User: What chemical problem does this site on the bacterial hemin receptor pose for a minibinder?

Reply: The site is mostly helical and mixes nonpolar side chains with polar and charged ones. A binder must cover the greasy patches without burying polar groups that then lack partners. Every structure and outcome here is computed, with no assay behind it.

User: The target sequence is: MTLSTHQIDLIQSSFTSAIVASDEVAATFYARLFELDPSLRHLFKGDMYAQGIKLMQLLGVLVAGLYELESHLVPAIEGLGQRHVHYGVKPEDYGTVGQALLWALDETLGSEFTPEVRDAWTEVYGIVVQVITERVYGAQKPI

The starting binder, with 79 residues, is: MTEESKKRLKRAKDAFFQDFAEDMRKFEEKYGDFEALFDADDEDEEEAEEFDRDLEELFKKYKEAGRAYVKLKKELEDQ

Predicted structure:
């Protein structure tokens, strides 16, 4: 699973637009996430405004590192996934998270969220899930 | 949109992410890797406050940069 230079440019351009409305993206994401699966609420502690800042910064790190995916992003994604296993996040929860993320970007970006932009974001999120699934969950429980 | 305008937008986008990547590298040097963004159970309140302040300052910087990008894009689309 790989990203073209064009897809990386689409993701980066749309993210630059999305950060302007970052409060709306974060709020829309969490509202959709908890609508899809209310049981996920327990994974989020503290002020939801602060959680929104952290979400948007995480996305920024991922998007900024897309040209250096294997050297920087994959190890960081593995660490993130290991912490999520510790908090009780299950592999199927990432599917729900992805649906909520794409929904929030669609709602916030509007006409800028073209089929090409959606496909690019879907591909990036798929890479994240693949790394976590294969390297973190696939490695668990040798017994 | 003209080819010149497309190149200006791409340069602005590239500069945005180049600056972001550099600032995140500095952030990681200070606090460890970026997964520290999810350390909700930090027992050191003084370090947690400094972390939150640094993160909010970084976020404010890039929110303002995003506004500049959107403004430039609108101006170039009106030509």
């Amino acid at each position: 699973m790989t990203l073209s230079t064009h897809q990386i440019d689409l993701i980066q351009s749309s993210f630059t637009s999305a950060i302007v409305a970052s409060d709306e993206v974060a709020a829309t994401f969490y509202a959709r996430l908890f609508e899809l699966d209310p049981s996920l609420r327990h994974l989020f502690k503290g002020d939801m405004y602060a959680q929104g800042i952290k979400l948007m910064q995480l996305l920024g790190v991922l998007v900024a590192g897309l040209y250096e995916l294997e050297s920087h992003l994959v190890p960081a994604i593995e660490g993130l996934g290991q912490r999520h296993v510790h908090y009780g996040v299950k592999p199927e929860d990432y599917g729900t998270v992805g649906q909520a993320l794409l929904w929030a970007l669609d709602e916030t970006l509007g006409s800028e969220f073209t089929p090409e932009v959606r496909d690019a974001w879907t591909e990036v999120y798929g890479i994240v899930v693949q790394v976590i699934t294969e390297r973190v969950y696939g490695a668990q429980k040798p017994i | 949109m003209t080819e010149e305008s497309k190149k200006r937008l791409k340069r602005a986008k590239d500069a945005f992410f180049q600056d972001f990547a550099e600032d995140m590298r500095k952030f990681e040097e200070k606090y460890g890797d970026f997964e520290a963004l999810f350390d909700a159970d930090d027992e050191d309140e003084e370090e947690a406050e400094e972390f939150d302040r640094d993160l909010e300052e970084l976020f404010k910087k890039y929110k303002e940069a995003g506004r500049a990008y959107v403004k430039l894009k609108k101006e170039l689309e009106d030509q």

What happens with F17L and Y62L in the binder?

Reply: The pair is predicted to destabilize the complex greatly. F17, in helix 1, packs against target Q12, F15, V63 and A64, while Y62, in helix 3, only grazes target I19. The variant has no reliable pose, and the two lost rings cannot be judged separately. The starting binder remains the working design.

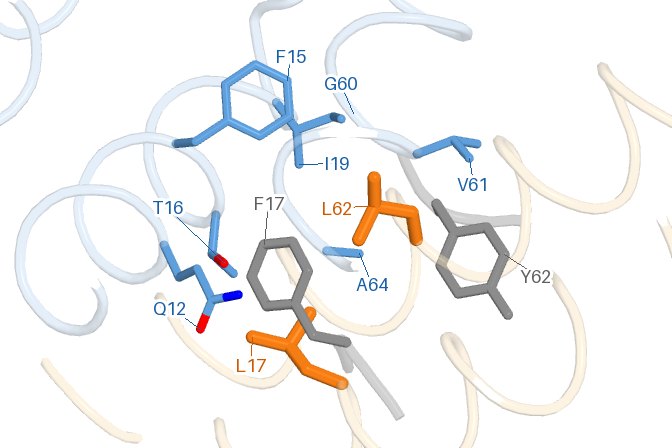
F17L and Y62L near target Q12, F15, I19 and A64, with old side chains gray, new ones orange and target residues blue. Only one of the repeated predictions is pictured each time, with dashes for its possible hydrogen bonds; only those that persist from model to model count as bonds in the text.

User: What about K63F, in helix 3?

Reply: It is predicted to weaken binding and is dropped. Lysine forms a salt bridge with target D23, whereas phenylalanine packs on target I19 and V20. The added nonpolar contact apparently does not replace what lysine offers.

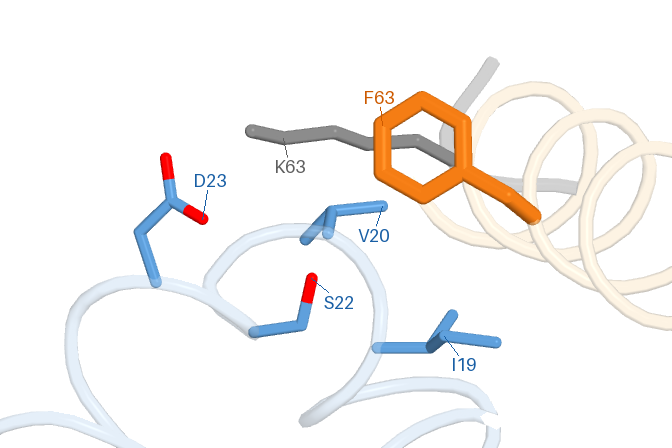
K63F with target I19, V20 and D23.

User: And F17Y?

Reply: Predicted binding is essentially unchanged, so F17 stays. Tyrosine retains packing on target Q12, V63 and A64 and hydrogen-bonds to T16 and the Q12 backbone, but loses F15. These gains and losses may cancel.

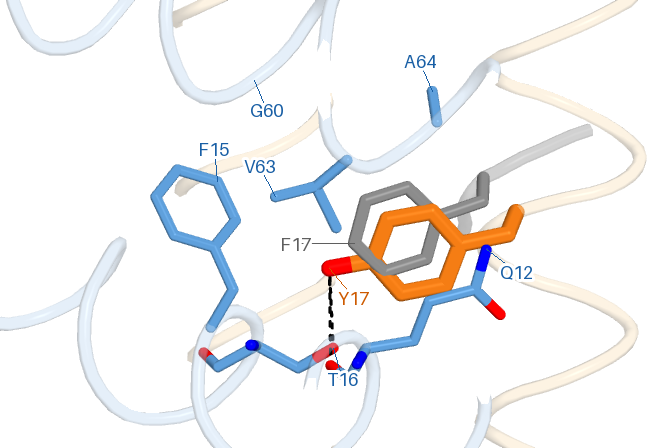
F17Y with target Q12, F15, T16, V63 and A64.

User: How do K13Q and D41E fare together?

Reply: They leave predicted stability about level and are not kept. In helix 1, glutamine gives up lysine's salt bridge to target D9 and hydrogen bond to Q12, bonding instead to the target S13 backbone. Loop residue 41 merely trades a glancing contact with target K45 for one with Y87.

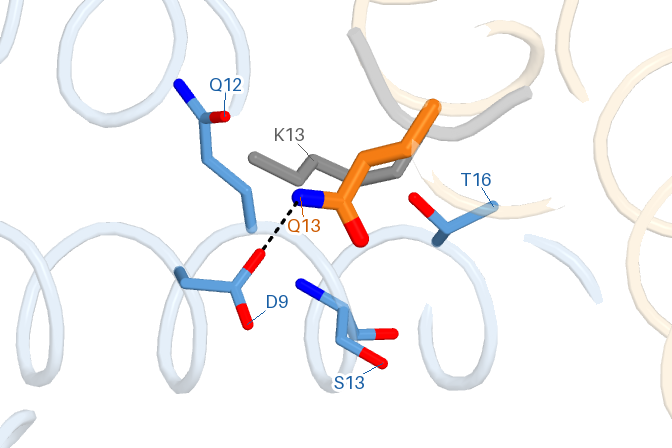
K13Q with target D9, Q12 and S13.

User: Suppose K13Q comes with L37E instead?

Reply: Again, predicted binding hardly moves, and neither is retained. Glutamine makes the same exchange. L37, in helix 2, only brushes target K54 and L58, and glutamate makes no lasting contact there. Both rounds suggest that lysine 13's salt bridge is replaceable.

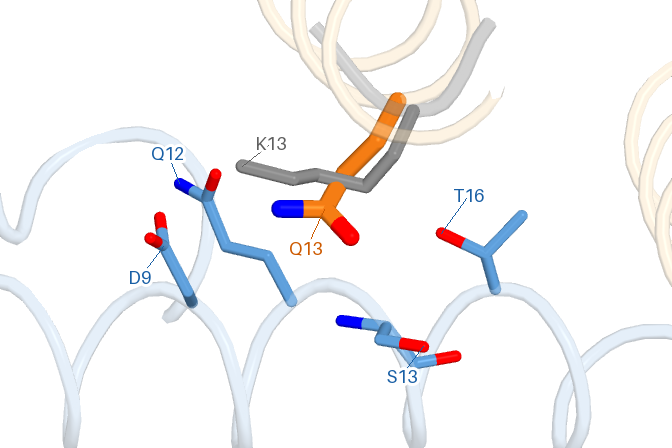
K13Q with target D9, Q12, S13 and T16.

User: What do F17S and K73Y do?

Reply: They are predicted to weaken binding severely and are discarded. Serine removes the ring at position 17, and tyrosine removes the charge that pairs helix 3 with target E112. No dependable pose emerges, and either substitution could be responsible.

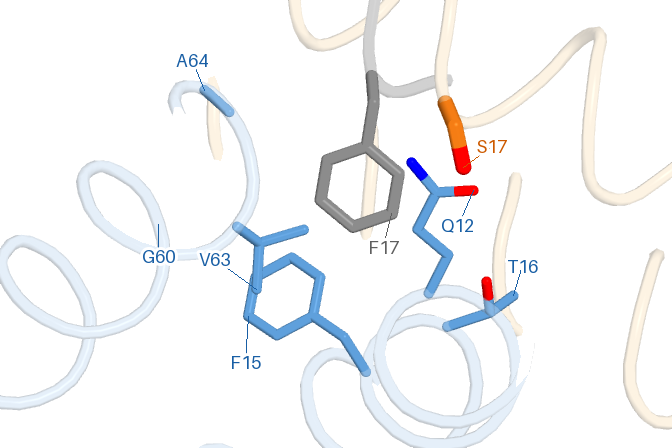
F17S with target Q12, F15, V63 and A64.

User: What about G66N?

Reply: A large destabilization is predicted, so glycine stays. This helix 3 residue lies close to target T16, I19 and V20 with little contact. Asparagine probably crowds the space between the helices, though without a trustworthy pose that is only an inference.

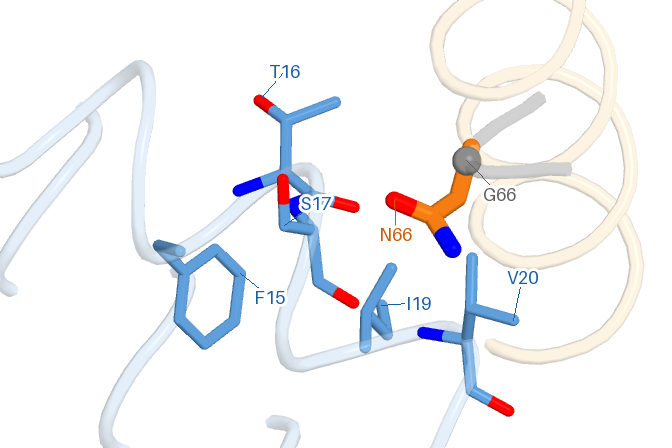
G66N laid onto the earlier design's pose, with target T16, I19 and V20.

User: And F38L with D41A?

Reply: The complex is predicted to be about as stable as before, and the pair is set aside. F38, in helix 2, packs on target L58 and L80, while leucine packs on K54 instead. Alanine loses the faint contact with target K45. This ring appears replaceable, at least in this combination.

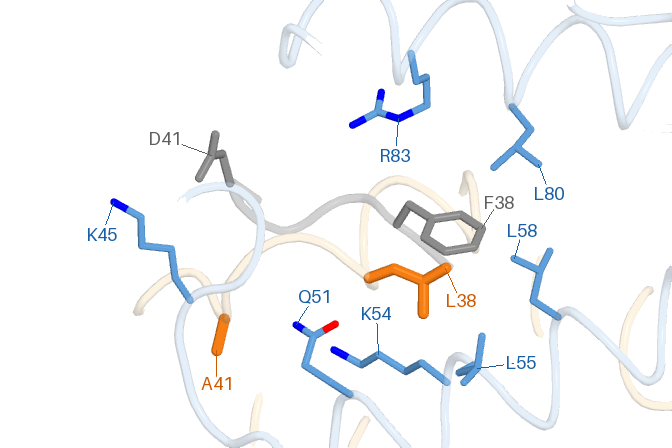
F38L and D41A with target K45, K54, L58 and L80.

User: What does K13N do?

Reply: It is predicted to strengthen binding and joins the working design. Lysine's contacts with target D9 and Q12 give way to hydrogen bonds with T16 and the S13 backbone. The short amide may suit this close approach to the target helix better than a long, flexible chain.

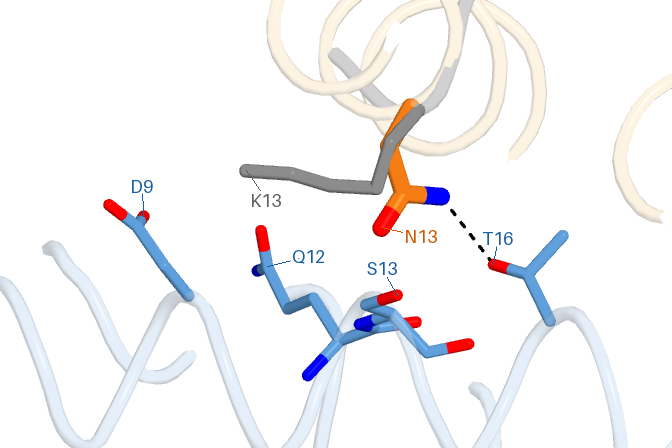
K13N with target D9, Q12, S13 and T16.

User: What about F17L alone, on that design?

Reply: The prediction is weaker binding, so F17 remains. Leucine still packs on target Q12 and V63 but loses F15 and A64. It is similarly nonpolar, yet seems too small to fill the space a flat ring covers.

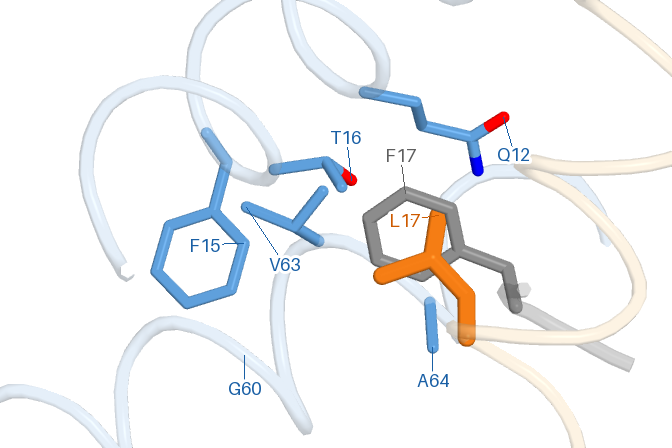
F17L with target Q12, F15, V63 and A64.

User: And K63A?

Reply: It is predicted to destabilize the complex sharply and is not adopted. In the current model, lysine packs on target I19, without the earlier salt bridge. Alanine scarcely reaches I19, and binder F20 loses contact with target V61. Taken with K63F, this suggests that both lysine's reach and its charge may matter.

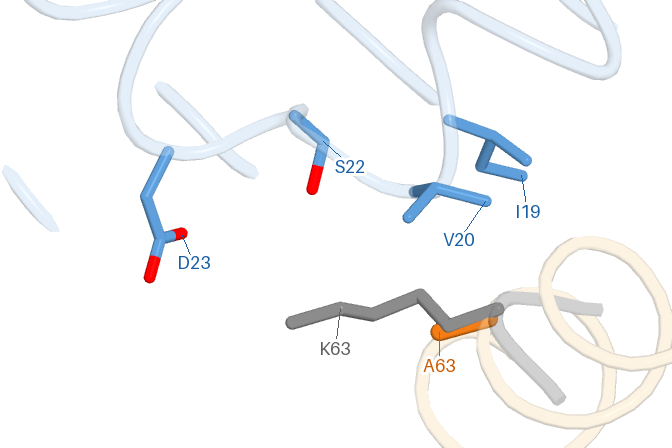
K63A with target I19, V20 and D23.

User: How about F20Y with E47I?

Reply: No real change in binding is predicted, and the pair is left out. In helix 1, tyrosine preserves phenylalanine's packing on target G60 and V61 and adds hydrogen bonds to Q57, including its backbone. Position 47, in helix 3, has no stable target contact either way. The new bonds bring no net gain here.

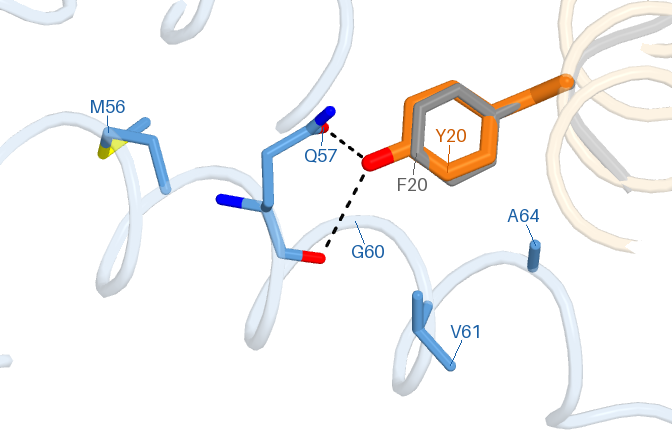
F20Y with target Q57, G60 and V61.

User: And F20Y with F59A?

Reply: This pair is predicted to stabilize the complex, and both enter the working design. Tyrosine again bonds to target Q57. F59, in helix 3, packs on target I19, S22, I53 and M56, whereas alanine only skims I53 and Q57. Lost packing does not explain a gain. Removing the ring might let tyrosine settle better, but neither substitution is tested alone.

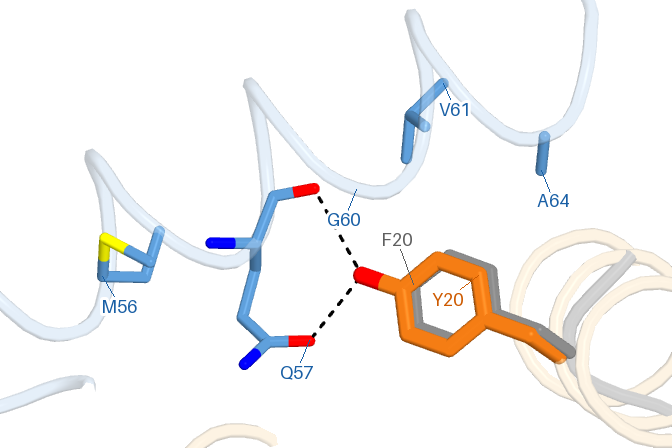
F20Y with target M56, Q57, G60 and V61.

User: What follows from E35L and A40R?

Reply: Stronger binding is predicted, and both carry forward. E35, in helix 2, lies against target G79 and bonds to the L80 backbone. Leucine packs on target L58 and A76, with its backbone bonding to R83. Loop position 40 has no persistent target contact before or after. A nonpolar side chain on a nonpolar patch is a plausible explanation, but its share is not isolated.

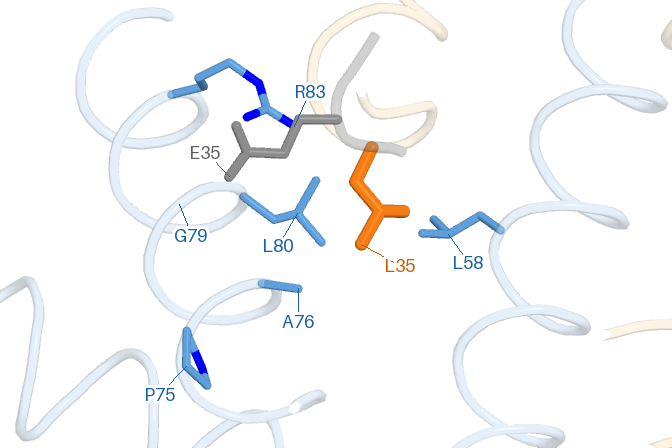
E35L with target L58, A76, L80 and R83.

User: What about N13L with F17W?

Reply: Predicted stability stays about the same, so the working design stands. Leucine packs on target Q12 and S13 but forfeits asparagine's hydrogen bonds, now modelled to T16 and the Q12 backbone. Tryptophan takes over those partners, keeps phenylalanine's packing and also reaches target I19 and G60. One substitution may offset the other.

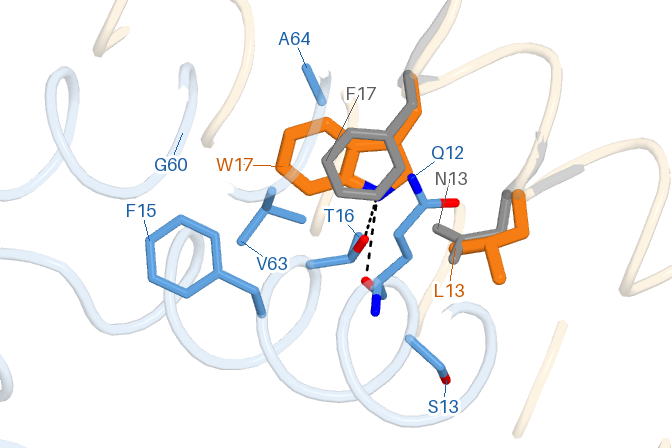
N13L and F17W with target Q12, S13, F15 and T16.

User: And K10S?

Reply: It is predicted to weaken binding and is not taken up. K10, in helix 1, packs against target D9 and forms a salt bridge with it. Short, neutral serine does neither, which likely accounts for the loss. Binder Y69 also loses its hydrogen bond to target S13.

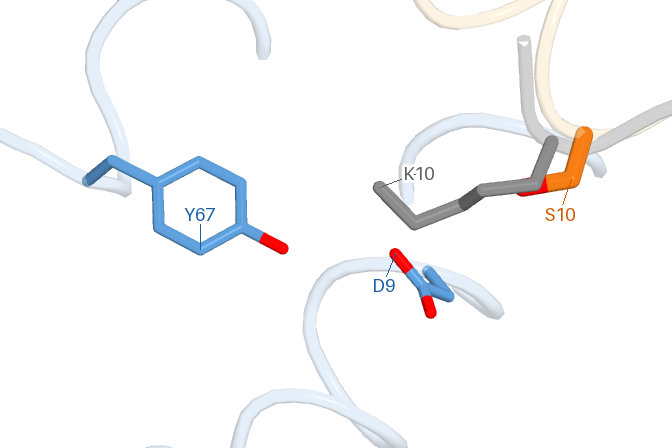
K10S with target D9 and Y67.

User: Which design comes out best overall?

Reply: The one carrying K13N, F20Y, E35L, A40R and F59A. It is predicted to bind far more strongly than the start, with a confidently modelled interface.

Its sequence is: MTEESKKRLKRANDAFFQDYAEDMRKFEEKYGDFLALFDRDDEDEEEAEEFDRDLEELAKKYKEAGRAYVKLKKELEDQ

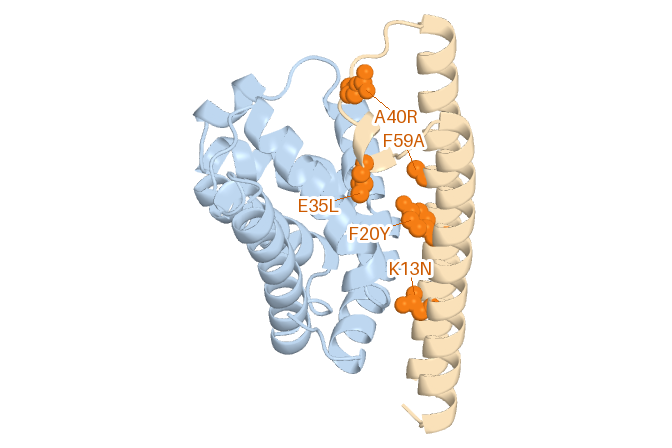
The final complex, with the target pale blue, the binder pale orange and side chains that differ from the start as orange spheres.

User: So what does this target want from a binder?

Reply: The predictions favor an aromatic ring at binder position 17, against target Q12, V63 and A64. Phenylalanine serves, and tyrosine is tolerated, as is tryptophan alongside N13L. They also favor asparagine at 13, bonding to target T16 and nearby backbone, and lysines at 10, facing target D9, and 63, beside target I19, V20 and D23.

Tyrosine at 20, bonding to target Q57, is favored together with alanine at 59. Leucine at 35, on target L58 and A76, is favored together with arginine at 40. Binder F16, M24, F34, L55 and Y69 add modelled packing, and K73 pairs with target E112, but their individual importance is untested.

The predictions argue against shrinking the ring at 17, removing the lysines at 10 or 63, and putting asparagine in place of G66, where the target probably leaves little room.